Scientist: The surface our antibody Fv covers lies mostly on the strands and adjoining loops of a DUF2694 domain-containing protein from Actinomycetes.

The target sequence is MSEAPSTDYDTVVFEVASRDESIVVAVGRSGNSLGVELQAAAMQLSDAELANRIIKLNTLAHLRSQLALRQEWEAQHVTVSSALPTKDQVASYEALIDF

The starting design is VH: QITLKESGPTLVKPTQTLTLTCSFSGFPLGTKRMSIGWIRQPPGKALEWLALIYLLFDGPHTTSLKTRLTISKDTSKNQVVLTMTNMDPVDTATYYCARLPRGSGPPFLGLDIWGQGTTVTVSS VL: ELVLTQPPSVSAAPGQKVTISCSGSSSNIDLDDVSWYQQLPGTAPKLLIYDNNKRPSGIPDRFSGSKSGTSATLGITGLQTGDEADYYCGTFYESLQAWVFGGGTELTVL

Folding the sequences together gives this model.
């Protein structure tokens, strides 16, 4: 209780939804899944297409969590590993999601 | 249609624990894609953020006064509860709950719905 | 730590234009997703501007917002006596999950 860290990684949420909002996913700062919510329109999809869409949305949420980490480190002038995505890389992935 | 209302005691004594409830109603199906925040305003002073909790999933929440504040939710009752320990006269303020739509993630839509506020006085 | 600085007060005559600035204290943190709130005397805050420059439904277009780097501006044209209020900027940092509000600006319409 005595330490006051500068950052609380466990409180961060990255939420992503399909355009019709029928599929909502969220991840925490570490990219850990917080859940998936499905609405009626999503239940019209084949099992394979639904799974594909959940994976893509979750990947985007994870990429956003990694971008937030890069931006936090860059703000502190820390040299950032090439393993963390850039803003442009996240935007490029988001552009491939057409649902 | 969506409304928020704060409830709780208006007078507490120093060292006591304050418990405030934010009740929300008028939500369409699926509108738990949001966070509820607590903000306070001492008399004649600026707004101060206290806490935020995401409603859709069992997930993380944040508070500004880490050891003094606890925030929790009971979505079956449409309520969020703020508990603040060890109250002091400097904590005298109007306490608001407010909605942040879409939880977190771009675009951030601001605190678009506020309760009317509840004034809490801390005095012996 | 990010601090948002606003002028304590501004004033202008009815019908005129006023701007209220909101400046971030850290050169490492650009302001983004800035929102502006109006607080009329004795009332709760009300959202005027979100996402830097967008208006919620019901907010007249004489209220405008803009942002450049570490600074943001609320513009109000066609001032009315009913615009006398305190105005707050705010920003939400997703990576910190924290709201930061400016100190507030008291607008007087003379």
């Amino acid at each position: 209780m005595s330490e006051a860290p500068s950052t609380d990684y466990d409180t961060v949420v990255f939420e992503v939804a399909s355009r019709d909002e029928s599929i909502v996913v969220a991840v925490g700062r570490s990219g850990n899944s917080l859940g998936v919510e499905l609405q009626a329109a999503a239940m019209q999809l084949s099992d394979a297409e639904l799974a594909n869409r959940i994976i893509k949305l979750n990947t985007l949420a994870h990429l956003r969590s990694q971008l937030a980490l890069r931006q936090e480190w860059e703000a502190q002038h820390v040299t950032v590993s090439s393993a963390l995505p850039t803003k442009d890389q996240v935007a490029s992935y988001e552009a491939l999601i057409d649902f | 249609q969506i409304t928020l209302k704060e409830s709780g005691p208006t007078l507490v004594k120093p060292t006591q624990t304050l418990t405030l409830t934010c009740s929300f109603s008028g939500f369409p199906l699926g509108t738990k894609r949001m966070s509820i925040g607590w903000i306070r305003q001492p008399p004649g002073k600026a707004l101060e953020w206290l806490a935020l909790i995401y409603l859709l999933f069992d997930g993380p929440h944040t508070t500004s006064l880490k050891t003094r504040l606890t925030i929790s939710k009971d979505t079956s009752k449409n309520q969020v509860v703020l508990t603040m320990t060890n109250m002091d006269p400097v904590d005298t303020a109007t306490y608001y709950c407010a909605r942040l739509p879409r939880g977190s993630g771009p675009p951030f839509l601001g605190l678009d719905i506020w309760g009317q506020g509840t004034t809490v006085t801390v005095s012996s | 730590e990010l601090v948002l600085t606003q002028p304590p007060s501004v004033s202008a005559a009815p019908g005129q234009k006023v701007t209220i600035s909101c400046s971030g204290s850290s050169s490492n943190i650009d302001l983004d997703d800035v929102s502006w709130y109006q607080q009329l005397p004795g009332t709760a805050p009300k959202l005027l501007i979100y996402d830097n420059n967008k208006r919620p439904s019901g907010i007249p277009d004489r209220f405008s917002g803009s942002k450049s780097g570490t600074s943001a501006t609320l513009g109000i044209t066609g001032l009315q006596t009913g615009d006398e209020a305190d105005y707050y900027c705010g920003t939400f940092y997703e990576s910190l999950q924290a709201w930061v509000f400016g100190g507030g600006t008291e607008l007087t319409v003379l």

Colleague: That surface mixes hydrophobic and acidic side chains. All structures and outcomes here come from computation, with nothing measured experimentally. Numbering is sequential along each chain; binder residues are marked VH or VL, and the rest are the target's.

Scientist: What about VH arginine 33 to tyrosine with VH phenylalanine 57 to arginine? VH Arg33 forms salt bridges with Glu15 and Glu21, while VH Phe57 covers Ala26 and Leu34 through Glu37.

Colleague: The design ranks lower than the start, which remains the working design. No reliable pose emerges. Losing either charge pairing or aromatic packing could be responsible.

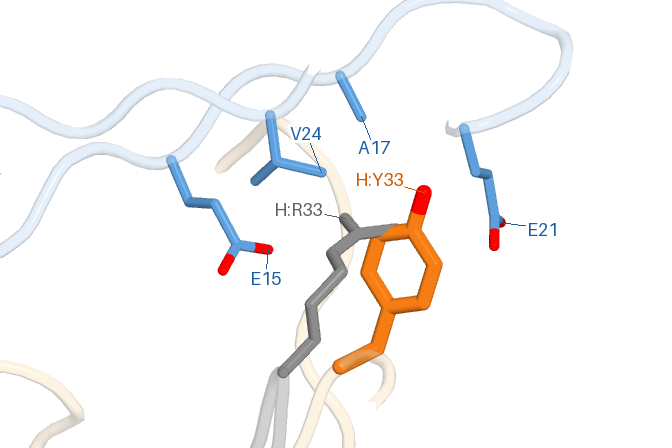
VH arginine 33 (gray) to tyrosine (orange), overlaid on the earlier pose, with target Glu15, Glu21 and Val24 in blue. Here and below, any dashes link polar atoms that lie close in one sampled model; the text goes by what most predictions agree on, which may be fewer bonds.

Scientist: And VH proline 106 to serine with VL glutamine 97 to asparagine? The proline grazes Arg64, and the glutamine rests against Val12.

Colleague: Predicted binding is weaker. The binder's placement is uncertain, so contacts cannot explain why.

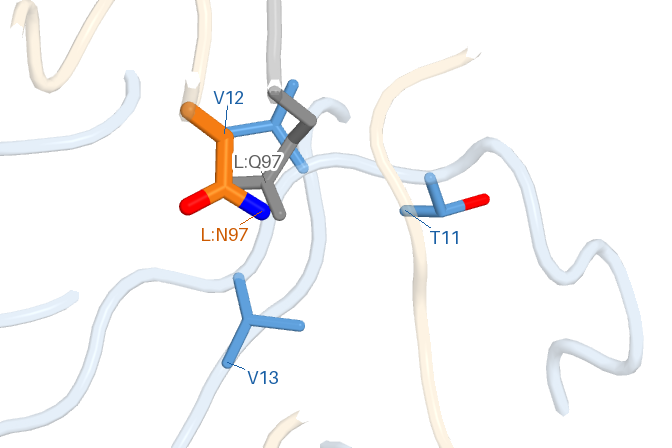
VL glutamine 97 to asparagine, beside target Thr11, Val12 and Val13.

Scientist: Suppose VL glutamine 97 to asparagine comes with VH serine 104 to leucine. The serine hydrogen-bonds to Val13's backbone.

Colleague: This ranks higher and becomes the working design. VH Leu104 packs against Val13, while VL Asn97 touches Val12 and bonds to Val13's backbone, perhaps replacing the serine's bond. The pose shifts, and VH Pro60 leaves Leu34. Neither edit can be credited alone.

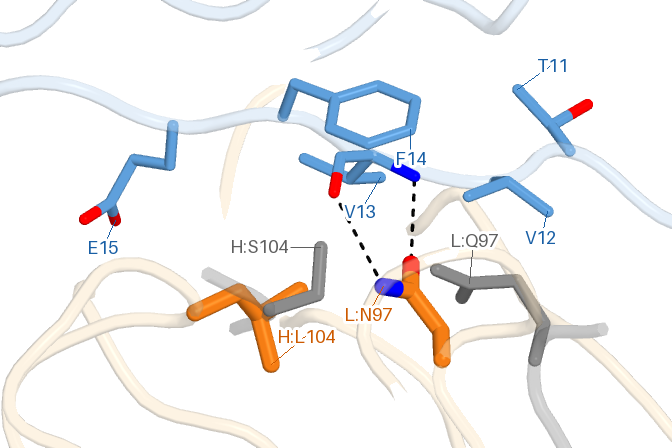
VL glutamine 97 to asparagine and VH serine 104 to leucine, along target Thr11 through Glu15.

Scientist: VH Pro106 now lies against Arg64. How does VH proline 106 to arginine fare?

Colleague: The modelled interface deteriorates sharply. The arginine still meets Arg64, but the binder shifts, possibly through charge repulsion or lost loop rigidity.

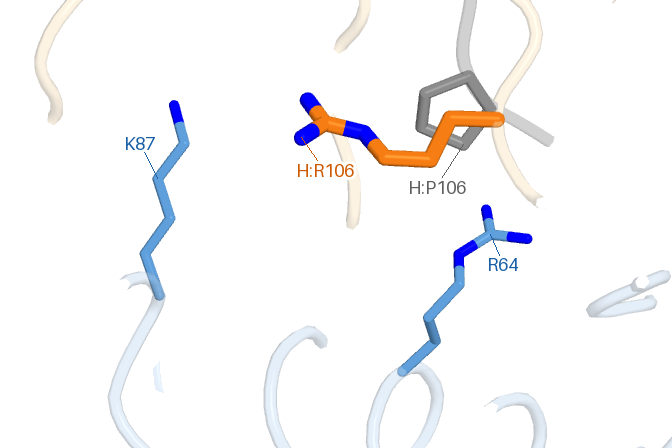
VH proline 106 to arginine, with target Arg64 and Lys87.

Scientist: What of VH arginine 102 to asparagine? The arginine only brushes Glu15 and Glu21.

Colleague: It ranks lower. Asparagine makes the same faint contacts, so the loss may be longer-range attraction to those acids.

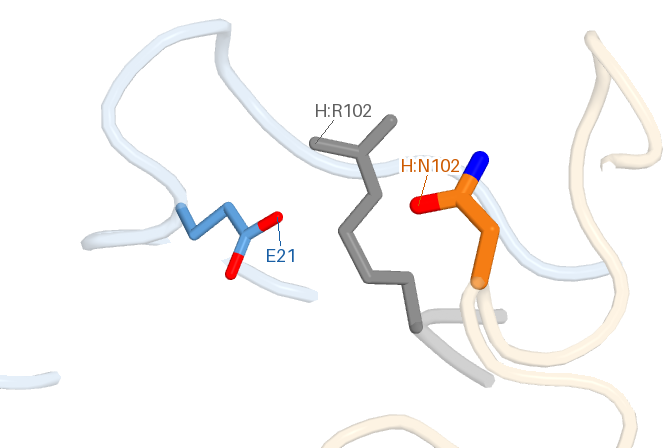
VH arginine 102 to asparagine, near target Glu21.

Scientist: Back at the Arg64 contact, what does VH proline 106 to alanine do?

Colleague: Predicted binding is much weaker, with no dependable pose. Alanine is small and neutral, so repulsion alone cannot explain this position.

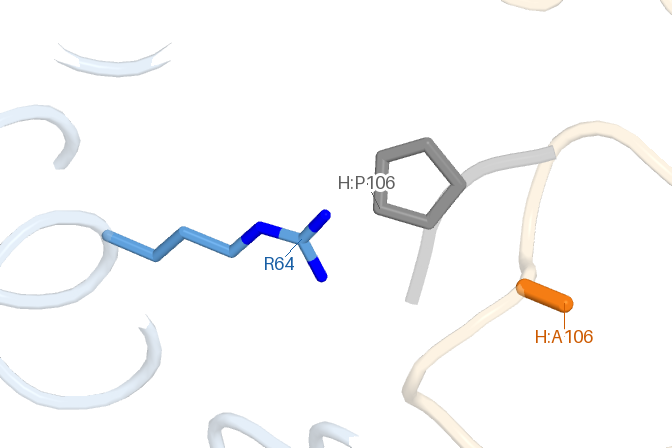
VH proline 106 to alanine, beside target Arg64.

Scientist: And VH proline 106 to glutamine, at that same contact?

Colleague: It ranks far lower, and its placement is unresolved. The common loss is proline's ring, which probably shapes the loop against Arg64.

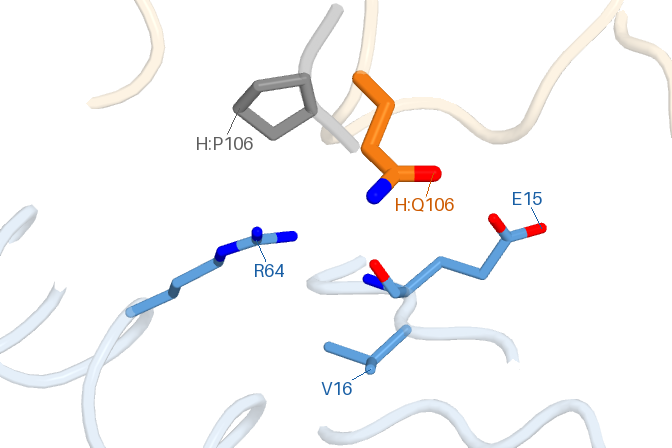
VH proline 106 to glutamine, overlaid on the earlier pose, with target Glu15, Val16 and Arg64.

Scientist: Consider VH glycine 103 to histidine with VH leucine 104 to tyrosine. The glycine skims Glu15, and the leucine sits against Val13.

Colleague: The modelled interface deteriorates greatly, leaving no convincing pose. Two bulky rings may overcrowd the loop, though their effects are not separated.

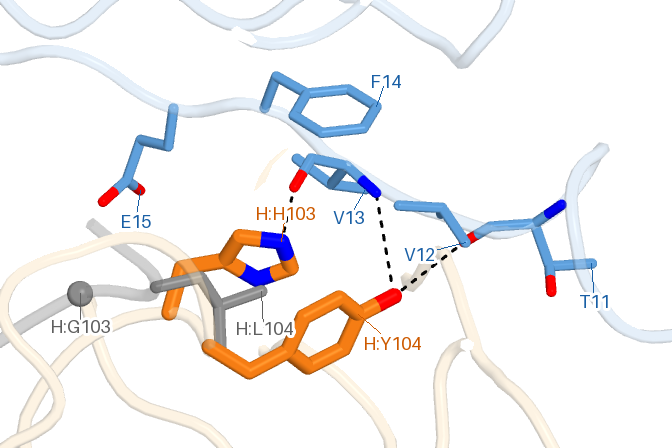
VH glycine 103 to histidine and VH leucine 104 to tyrosine, along target Thr11 through Glu15.

Scientist: How about VL leucine 96 to arginine? The leucine hardly reaches Val12 and Arg29.

Colleague: Predicted binding is stronger, and the edit joins the working design. VL Arg96 contacts Thr7 and forms a salt bridge with Glu72, apparently turning an underused position into a charged anchor.

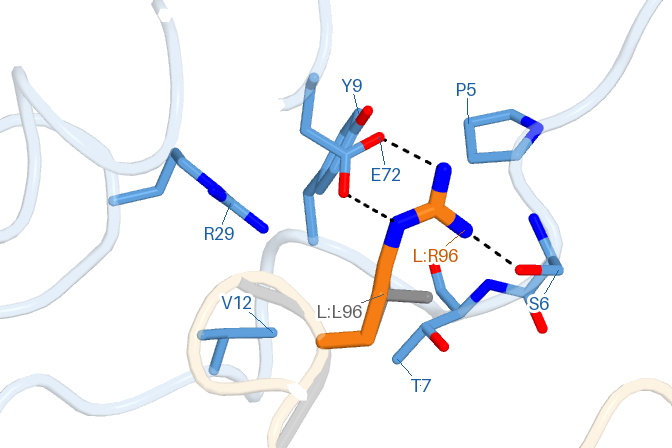
VL leucine 96 to arginine, with target Thr7, Val12, Arg29 and Glu72.

Scientist: Take VH phenylalanine 57 to tyrosine with VL arginine 96 to isoleucine. The ring covers Val24, Ala26 and Gly35 through Glu37; the arginine engages Thr7 and Glu72.

Colleague: That design ranks far lower. In a shifted pose, VH Tyr57 moves to Val13 and Leu34, VL Ile96 has no lasting contact, and VL Tyr93 and VL Ser95 lose hydrogen bonds to Glu72. The added hydroxyl, the missing charge or both may be responsible.

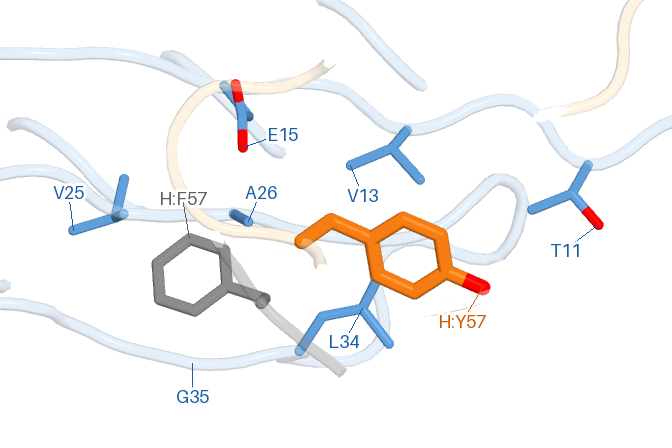
VH phenylalanine 57 to tyrosine, with target Val13, Ala26, Leu34 and Gly35.

Scientist: What about VH leucine 104 to serine with VL tyrosine 93 to asparagine? The leucine touches Val13, and the tyrosine hydrogen-bonds to Glu72.

Colleague: The modelled interface improves, and both edits carry forward. VH Ser104 regains its bond to Val13's backbone. VL Asn93 scarcely meets Glu72, VL Ser95 loses its bond there, and VH His61 loses a backbone bond to Thr11 in this comparison. However, Asp10 gains packing from VH Thr62, a backbone hydrogen bond from VH Thr63 and a salt bridge from VH Lys66. These gains plausibly outweigh the losses, with credit going to the pair.

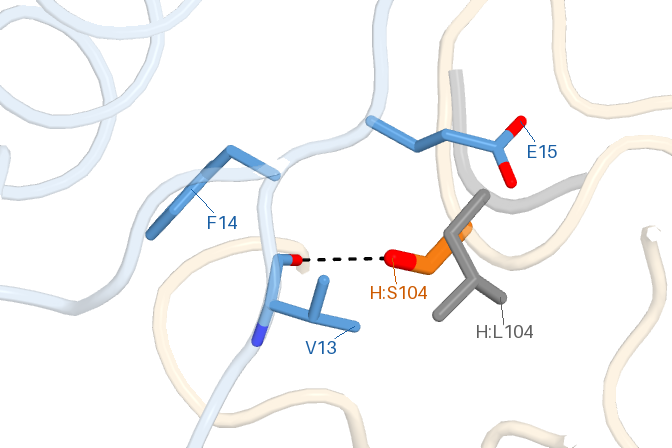
VH leucine 104 to serine, beside target Val13, Phe14 and Glu15.

Scientist: And VH glycine 105 to arginine? The glycine makes marginal contact with Glu15.

Colleague: Predicted binding is far weaker. The arginine gains a salt bridge with the target's Glu94, so contacts don't explain the result. The loop may need glycine's size or flexibility.

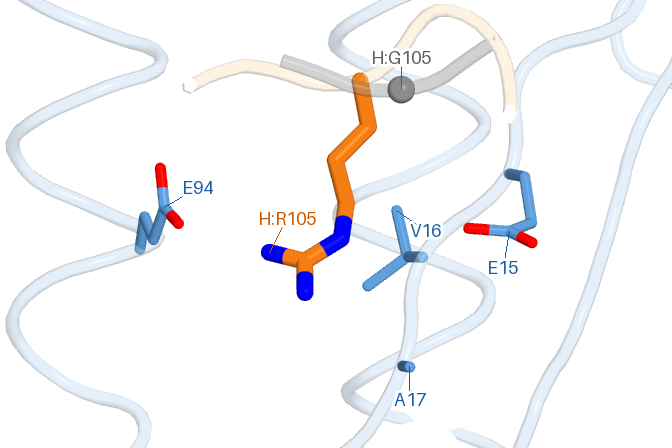
VH glycine 105 to arginine, with target Glu15, Val16, Ala17 and Glu94.

Scientist: What follows from VL asparagine 28 to glutamine with VL arginine 96 to serine? The asparagine hydrogen-bonds to His77 and Glu74's backbone, and the arginine pairs with Glu72.

Colleague: The design ranks lower. VL Gln28 holds no steady contact, and VL Ser96 only grazes Val12. VH Pro60 regains Leu34, but VH Ser104 loses its Val13 bond. The lost polar contacts are the likely cost.

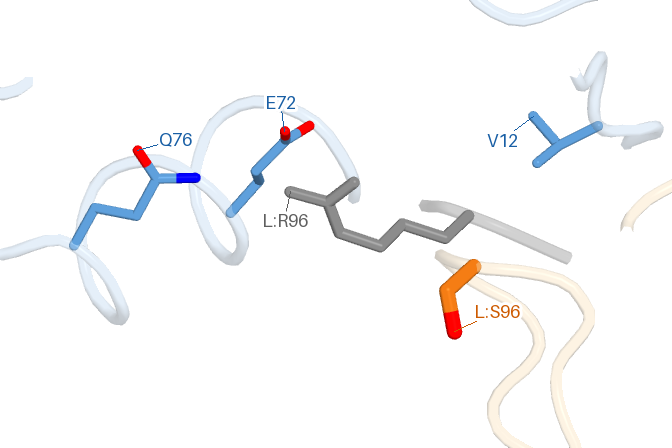
VL arginine 96 to serine, with target Val12, Glu72 and Gln76.

Scientist: Consider VH phenylalanine 57 to glutamate with VH arginine 102 to isoleucine. The ring lies over Ala26 and Leu34 through Glu37, while the arginine brushes Glu15.

Colleague: The modelled interface deteriorates severely, and no trustworthy pose remains. An acid probably suits the hydrophobic patch beside Glu37 poorly, and removing arginine may add to the cost.

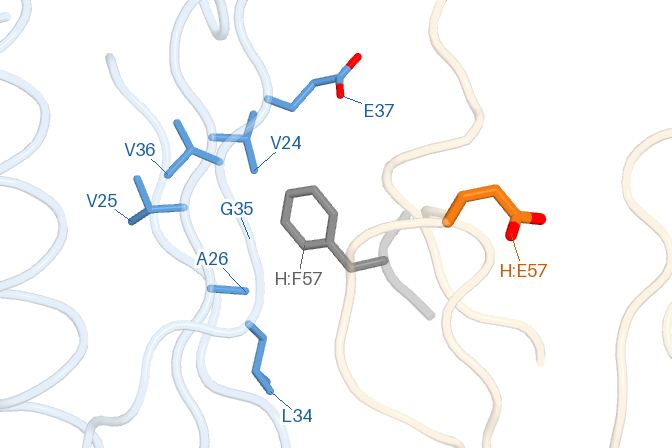
VH phenylalanine 57 to glutamate, overlaid on the earlier pose, with target Ala26 and Leu34 through Glu37.

Scientist: How about VH proline 60 to phenylalanine with VH proline 106 to aspartate? The prolines touch Val13 and Arg64, respectively.

Colleague: It ranks far lower. VH Phe60 reaches Thr7, and VH Asp106 forms a salt bridge with Arg64, but the binder moves. VH Tyr54 loses Glu15, VH Phe57 trades Leu34 for Glu15 and Val24, and VH Arg33 gains Ala17. Either proline's loss could reshape a loop.

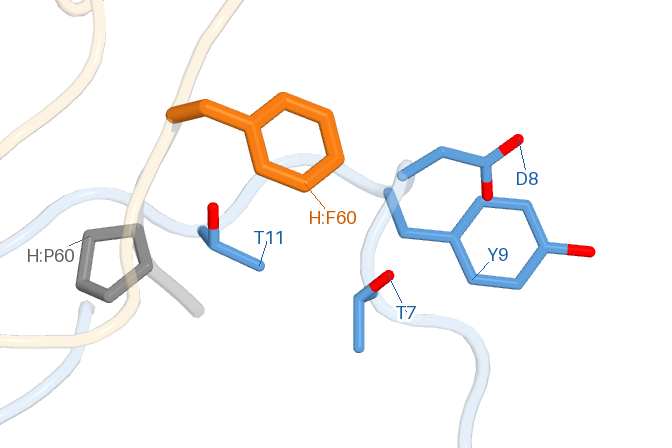
VH proline 60 to phenylalanine, with the earlier binder overlaid on the new pose, near target Thr7, Asp8, Tyr9 and Thr11.

Scientist: Which design is best overall?

Colleague: The one with VL tyrosine 93 to asparagine, VL leucine 96 to arginine and VL glutamine 97 to asparagine, and with VH back at its starting sequence. It ranks far higher than the start, and its interface is confidently predicted.

Its sequence is VH: QITLKESGPTLVKPTQTLTLTCSFSGFPLGTKRMSIGWIRQPPGKALEWLALIYLLFDGPHTTSLKTRLTISKDTSKNQVVLTMTNMDPVDTATYYCARLPRGSGPPFLGLDIWGQGTTVTVSS VL: ELVLTQPPSVSAAPGQKVTISCSGSSSNIDLDDVSWYQQLPGTAPKLLIYDNNKRPSGIPDRFSGSKSGTSATLGITGLQTGDEADYYCGTFNESRNAWVFGGGTELTVL

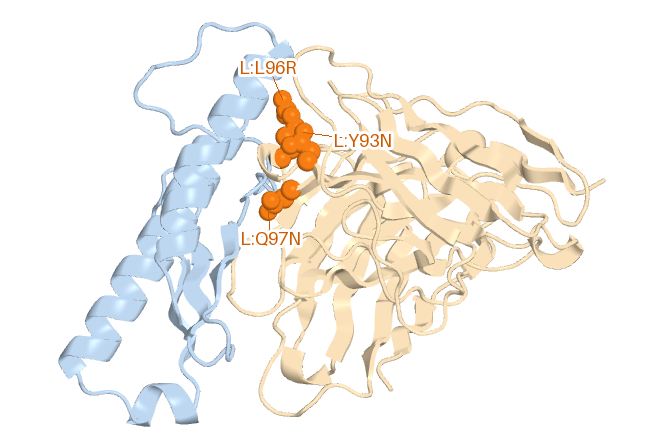
The final complex, with the target pale blue, the binder pale orange and side chains differing from the start as orange spheres.

Scientist: So what does this target want from a binder?

Colleague: On the strands, the predictions favor hydrophobic packing from VH Leu56 and VH Phe57, a positive VH Arg33 against Glu15 and Glu21, and VH Tyr54 hydrogen-bonding to Glu15. Short polar side chains, VH Ser104 and VL Asn97, suit Val13's backbone. Around this core, they favor positive VL Arg96 at Glu72 and VH Lys66 at Asp10, acidic VL Asp32 at Lys87, and the amide of VL Asn28 at Glu74 and His77.

They disfavor replacing VH Pro106, enlarging VH Gly105 or removing VH Arg102's charge. Paired edits also caution against altering VH Phe57 or crowding VH positions 103 and 104. A new salt bridge does not ensure stronger predicted binding, particularly when it costs a loop its proline or glycine.